The binder covers a mostly helical face of an Asn/Gln amidotransferase domain-containing protein from Candidatus Gottesmanbacteria, where charged side chains mingle with tyrosines and aliphatic patches. All structures and outcomes here are computed, so they are plausible predictions that no experiment has checked.

Target, possibly one domain of the protein: MLLNKLREDMTAALKKGDKTTLSVLRYVLSELNYSAIDKRGELTDEEIIKLLYKEIKKRQEAILLYRQGKREELAEKESKEIDIIKQYLPAQIPDREIIIVIDEVLESLNQAGSGQAGENHPGKIIGAVLAKLKGNADGSRVAVLVKERIK

Starting binder: MSEEEKFRRLRAARNFEEKLEIFDEFTDEHQEEFEAIHSGDLSEETRARLAELLRIYREIRSEHYARRIREAAAQ

In silico complex, binder last:
Amino acid sequence: MLLNKLREDMTAALKKGDKTTLSVLRYVLSELNYSAIDKRGELTDEEIIKLLYKEIKKRQEAILLYRQGKREELAEKESKEIDIIKQYLPAQIPDREIIIVIDEVLESLNQAGSGQAGENHPGKIIGAVLAKLKGNADGSRVAVLVKERIK
Amino acid sequence: MSEEEKFRRLRAARNFEEKLEIFDEFTDEHQEEFEAIHSGDLSEETRARLAELLRIYREIRSEHYARRIREAAAQ
């Protein structure tokens, strides 16, 4: 499903002459094709989303280096590419809503007798929170919020 | 244009822009083969050829990207 949308939008970008979107989608699709060859099968939307986050991270790192070199125009180009890729990611849940889910998980663990006695396992909490959010939040973002909340 | 001819052109290309044009052209011309990658319905020979093309493309983009970053950082 997500793969088909990426292909359709690439075709649309070609017809509109949207060179920036076309370049980004061609690159993303080439990486997805490589991953599918390696897997020997169809990628799931979750696998595609993971790749999209990796591509965003690469561009974020490039932005830092371009700004250190005072090449703001290149940093802005990378930022526009990130904005394009973000359109295919699930809607980001606000931190406030993530925190509500964290508190729900913590309350559930207390009622189950797991206790908050000492160092509750952050990984257990993070996993439960991610399961409740059904993939609608980045795992590293959830991990940061969980660690802040339980300290 | 055949895959063998695309490989020959790719090796002969002098710069990143030429290599990118060749790869984009190949992708556009062979859309059905690239779609078949995701279905997993490829002969092992075709899979190996497409994997090599995509690996080359990845290397070209990665090297070009790294060069641009190094040049920007050197200013």
């Amino acid at each position: 499903m997500l793969l088909n949308k990426l292909r359709e939008d690439m075709t649309a970008a070609l017809k509109k002459g949207d060179k920036t979107t076309l370049s980004v989608l061609r690159y993303v699709l080439s990486e997805l094709n490589y991953s599918a060859i390696d897997k020997r099968g169809e990628l799931t939307d979750e696998e595609i989303i993971k790749l999209l986050y990796k591509e965003i991270k690469k561009r974020q790192e490039a932005i830092l280096l371009y700004r250190q070199g005072k090449r703001e125009e290149l940093a802005e180009k990378e930022s526009k590419e990130i904005d394009i890729i973000k359109q295919y990611l699930p809607a980001q849940i606000p931190d406030r809503e993530i925190i509500i889910v964290i508190d729900e998980v913590l309350e559930s663990l207390n009622q189950a007798g797991s206790g908050q006695a000492g160092e509750n396992h952050p990984g257990k909490i993070i996993g439960a929170v991610l399961a409740k959010l059904k993939g609608n939040a980045d795992g590293s973002r959830v991990a940061v919020l969980v660690k802040e909340r339980i300290k | 244009m055949s895959e063998e001819e695309k490989f020959r052109r790719l090796r002969a290309a002098r710069n990143f822009e030429e290599k990118l044009e060749i790869f984009d052209e190949f992708t556009d011309e062979h859309q059905e083969e690239f779609e078949a990658i995701h279905s997993g319905d490829l002969s092992e020979e075709t899979r190996a050829r497409l994997a090599e093309l995509l690996r080359i493309y990845r290397e070209i983009r990665s090297e070009h990207y790294a060069r641009r970053i190094r040049e920007a950082a050197a200013q």

The 75-residue binder meets this face with its second and third helices. Every mutation is in the binder and is made on the current lead, initially the starting design.

## Round 1

True or false: D24E with I37M weakens predicted binding. True, so the lead stands. E24 keeps the salt bridge to target R26, but M37 touches only target I37, losing target N33 and A36. The branched isoleucine may fit this patch better.

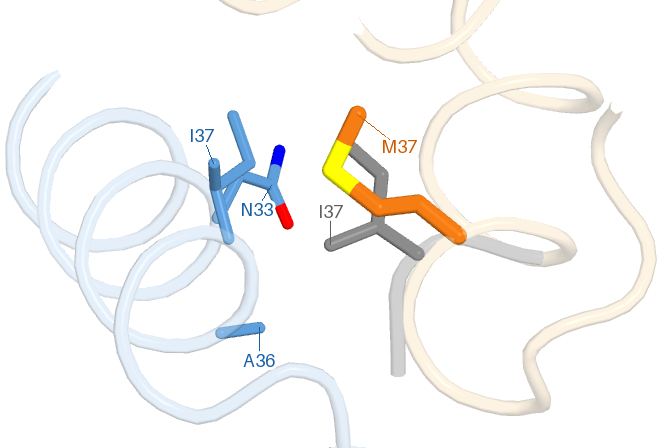
I37M beside target N33, A36 and I37, with the old side chain gray, the new one orange and target residues blue. Throughout, dashed lines are the polar contacts of just the one model drawn; the description keeps to bonds found in a majority of the models.

## Round 2

Do D24W, G40L, R61L and I69V improve predicted binding? No, they make it far worse. Previously, D24 paired with target R26, R61 lay against target Y27, and I69 met target A62, L65 and Y66, while G40 had no lasting contact. The variant cannot be placed reliably, leaving the cause open.

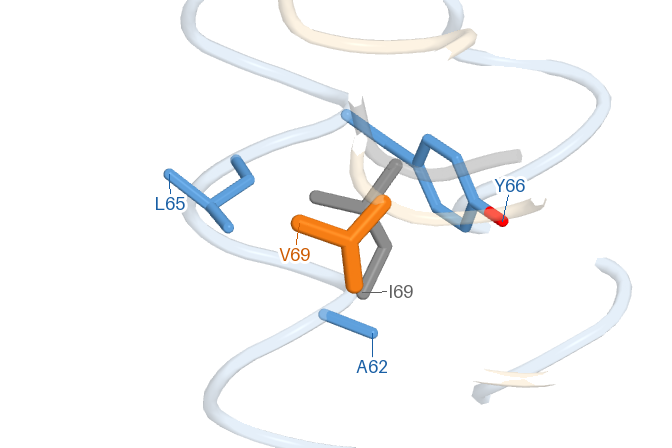
I69V with target A62, L65 and Y66.

## Round 3

Should the E35Y, Y57N, I69Y and A73P variant be expected to bind worse than the current lead? Yes, much worse. Its placement is uncertain, so the old contacts of E35 with target R7, Y57 with target S30 and I69 with its hydrophobic patch cannot be followed. Proline may also disturb the third helix's end.

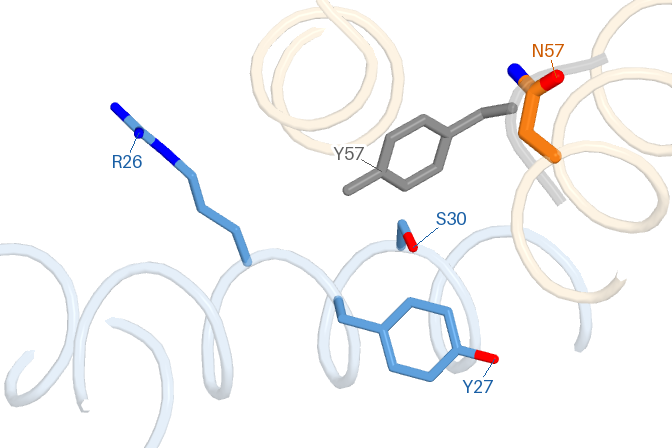
Y57N, laid onto the earlier design's pose, with target R26, Y27 and S30.

## Round 4

Briefly: R58L plus Y65R, and predicted binding? It improves, and this becomes the current lead. L58 gives up a salt bridge to target E31 but nestles among target Y27, S30, E31 and Y34. R65 replaces a hydrogen bond to target E78 with a salt bridge, despite nearby target R59. Either change could explain the gain.

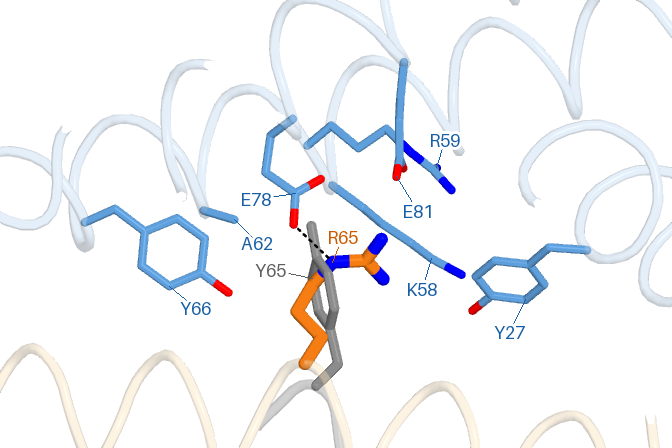
Y65R with target residues including R59, E78 and E81.

## Round 5

Does the T27I and E35N variant represent an improvement in modelled binding? Yes, and both mutations carry forward. Position 27 only grazes the target before and after. E35 merely rested against target R7, whereas N35 adds hydrogen bonds, one involving backbone, which is the likelier source of the gain.

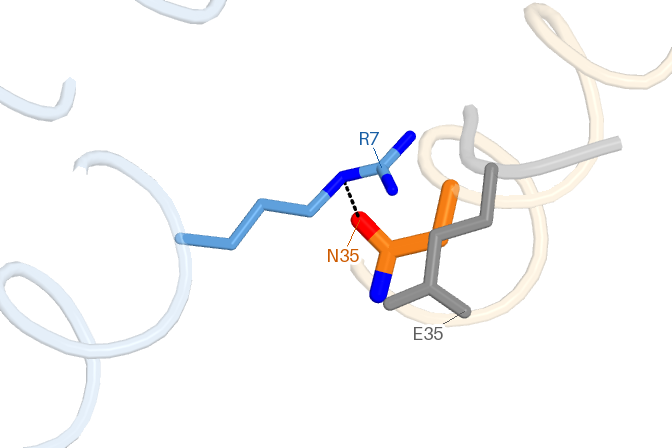
E35N with target R7.

## Round 6

True or false: H38M with L54T makes a weaker predicted binder. True, and the lead is unchanged. M38 still lies against target L3 and A36 but loses histidine's hydrogen bond to target N33. The smaller, polar T54 keeps target S30 and Y34 but no longer reaches N33. Both losses may matter.

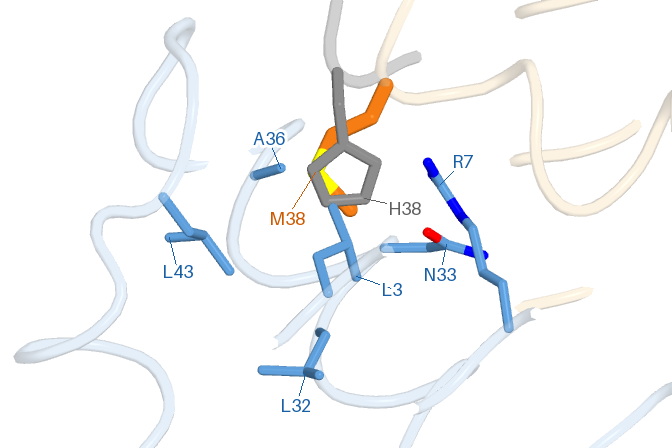
H38M with target residues including L3, L32, N33 and A36.

## Round 7

Do F34Y and L58E improve computed binding? No, it falls sharply, and both are dropped. Binder Y34 touches target N33 as phenylalanine did. E58, however, loses leucine's packing and puts a negative charge beside target E31, so repulsion is a likely contributor.

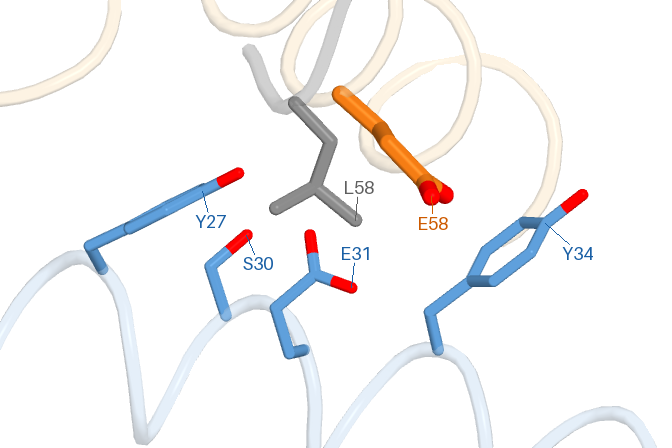
L58E with target Y27, S30, E31 and Y34.

## Round 8

Would E44L, L54I, R65Y and I69V be expected to bind worse than the current lead? Yes, far worse. L44 loses the salt bridge to target R40, and binder Y65 trades salt bridges with target E78 and E81 for a hydrogen bond and packing with E78. I54 loses target N33, and V69 loses target A62. No single loss can be blamed.

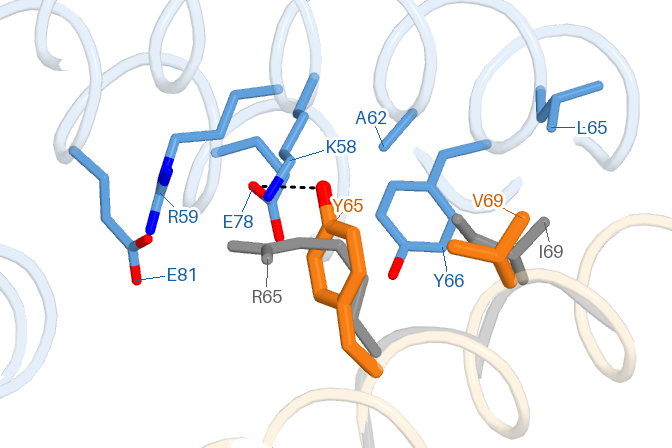
R65Y and I69V with target residues including A62, L65, Y66, E78 and E81.

## Round 9

Briefly: K6L, L20A, H38Q and R68M, and predicted binding? It improves, and all four join the lead. Q38 keeps the hydrogen bond to target N33 and adds bonds to the backbone of target E42 and L43. M68 retains target Y66 and L74 while removing a positive charge near target K77. Positions 6 and 20 make no persistent contact, and credit remains shared.

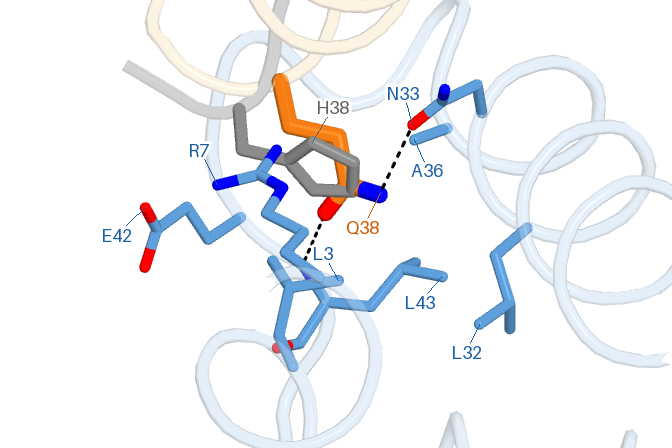
H38Q with target residues including L3, N33, A36, E42 and L43.

## Round 10

Does the Q31L and N35D variant represent a gain in predicted binding? No, it is neither better nor worse, so the lead stays. L31 touches target M10 as glutamine did. D35 gains a salt bridge to target R7 but loses a hydrogen bond to target N33, perhaps an even trade.

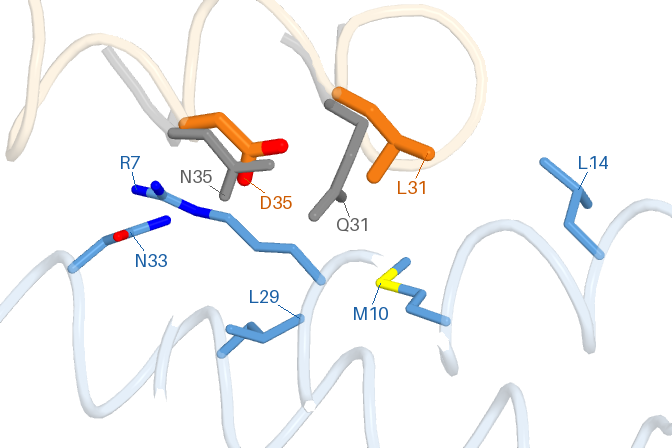
N35D and Q31L with target residues including R7, M10 and N33.

## Round 11

True or false: E44S with L54P weakens modelled binding. True, severely, and neither is kept. S44 loses the salt bridge to target R40. P54 only brushes target S30, abandoning target N33 and Y34, and a proline probably distorts the third helix.

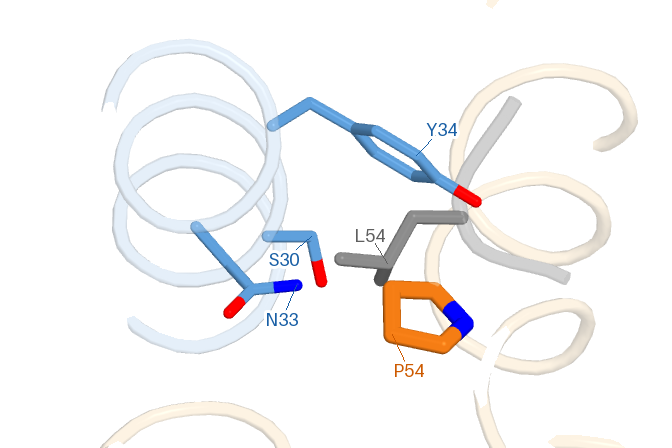
L54P with target S30, N33 and Y34.

## Round 12

Do D28E and Q38R improve predicted binding? No, they worsen it, and the lead holds. E28 still pairs with target R26 and also reaches target L14. R38 gains a salt bridge to target E42, but loses glutamine's hydrogen bonds and sits near the positive target R7, making it the likelier cause.

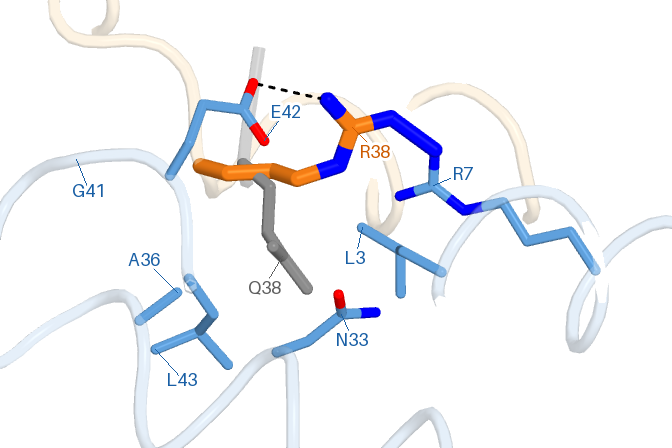
Q38R with target residues including L3, R7, N33 and E42.

## Round 13

Should Q38H with R61H be expected to bind worse than the current lead? No, about the same, and the lead remains. H38 loses the bonds to target E42 and L43 but keeps the one to target N33. H61 stays against target Y27 without arginine's like-charge encounter with target R26. Either the changes offset each other or glutamine's extra bonds matter little.

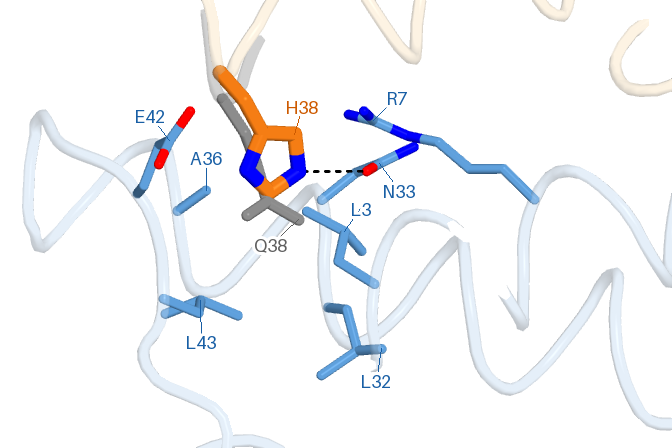
Q38H with target residues including L3, N33, A36 and L43.

## Round 14

Briefly: N35D plus L58I, and predicted binding? No real effect, so neither is adopted. D35 repeats its earlier trade. I58 keeps target E31 and Y34 but loses target Y27 and S30, while binder Y57 picks up target R26 and Y27, possibly compensating.

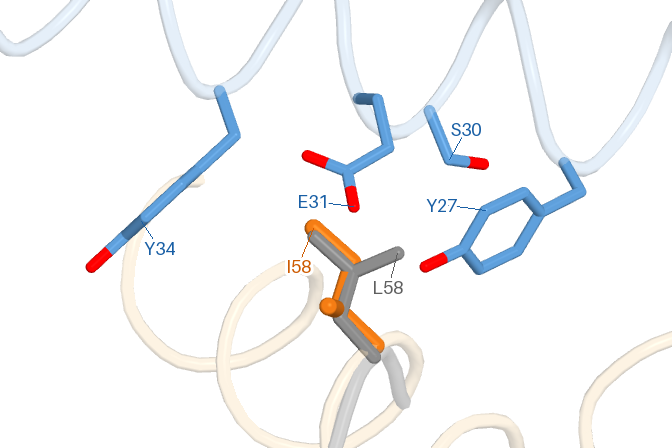
L58I with target Y27, S30, E31 and Y34.

## Round 15

Does the Y57W and M68V variant represent an improvement in computed binding? No, a regression, and it is set aside. W57 extends tyrosine's contact with target S30 to target R26 and Y27. The shorter V68 keeps target Y66 but loses target L74. The contacts alone do not settle which mutation hurts.

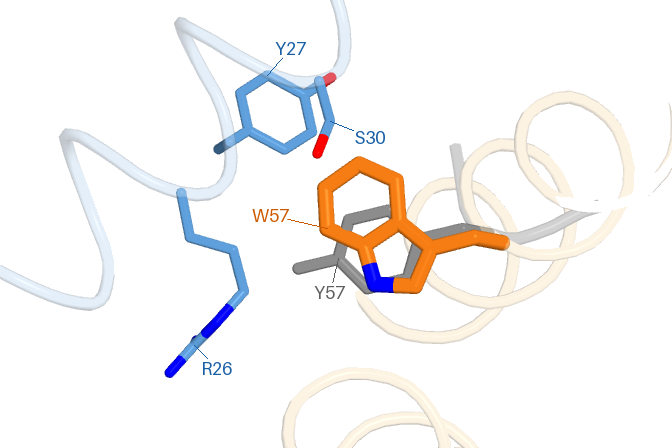
Y57W with target R26, Y27 and S30.

## Round 16

True or false: Q31P with N35D weakens predicted binding. True, greatly, so the lead stands. D35 behaves as before, while P31 loses target M10. This variant differs from round 10's only at position 31, which implicates proline, probably through disruption of the second helix.

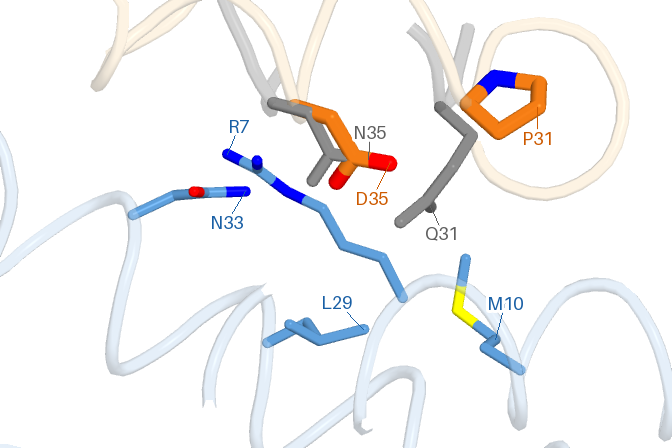
N35D and Q31P with target residues including R7, M10 and N33.

## Round 17

Do A51E and L54V improve modelled binding? No, they are roughly neutral and are not retained. E51 touches target I37 as alanine did. V54 preserves leucine's contacts with target S30, N33 and Y34. The earlier replacements at 54 all lost N33, which may explain the difference, though each came with other mutations.

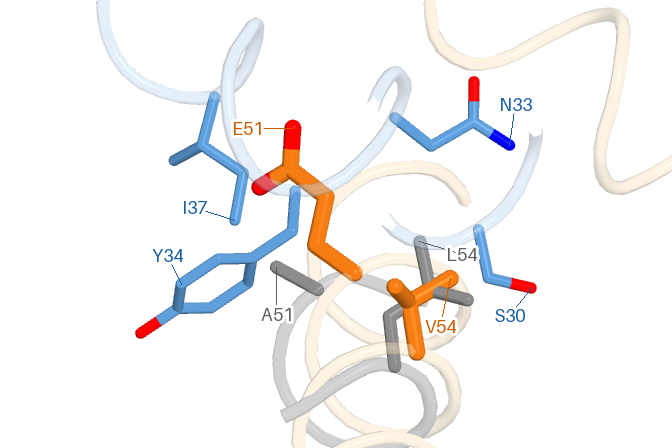
L54V and A51E with target S30, N33, Y34 and I37.

## Round 18

Would Q31M with M68V be expected to bind worse than the current lead? No, about the same, leaving the lead in place. M31 keeps target M10, and V68 again loses target L74. Since that loss is tolerated here, Y57W becomes the stronger suspect in round 15.

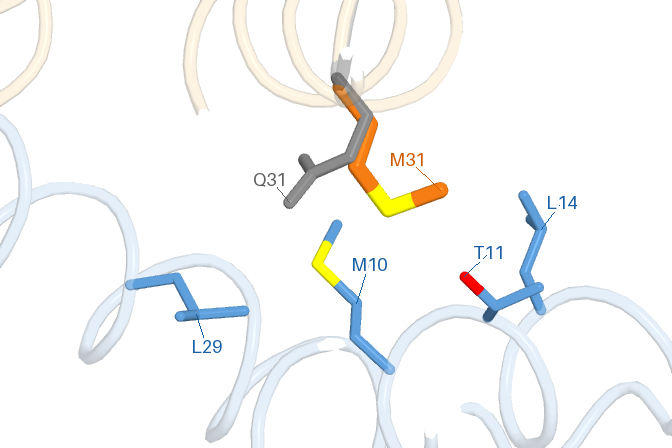
Q31M with target M10, T11, L14 and L29.

## What the target wants

The best design is round 9's, carrying K6L, L20A, T27I, E35N, H38Q, R58L, Y65R and R68M. Its interface is modelled with confidence, and it is predicted to bind far better than the start.

Final binder: MSEEELFRRLRAARNFEEKAEIFDEFIDEHQEEFNAIQSGDLSEETRARLAELLRIYLEIRSEHRARMIREAAAQ

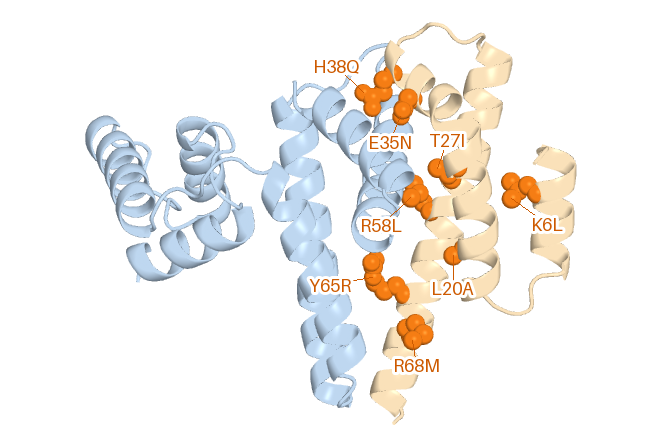
The final complex, with the target pale blue, the binder pale orange and side chains that differ from the start as orange spheres.

Along the binder's third helix, the predictions favor aliphatic side chains: leucine or valine at 54 against target S30, N33 and Y34, and leucine or isoleucine at 58 beside target E31 and Y34. Binder M68 and I69 cover the patch around target Y66, where valine seems acceptable at 68.

The second helix does best with binder I37 against target N33 and I37, asparagine or aspartate at 35 facing target R7, and glutamine or histidine at 38 to hydrogen-bond with target N33. Position 31 accepts glutamine, leucine or methionine.

The best design also pairs binder D24 and D28 with target R26, binder E44 with target R40, and binder R65 with target E78, although none of these pairs is tested alone.

The predictions argue against helical prolines, glutamate at 58, arginine or methionine at 38 and, more tentatively, tryptophan at 57. Most of these judgments rest on combined mutations, so they remain inferences.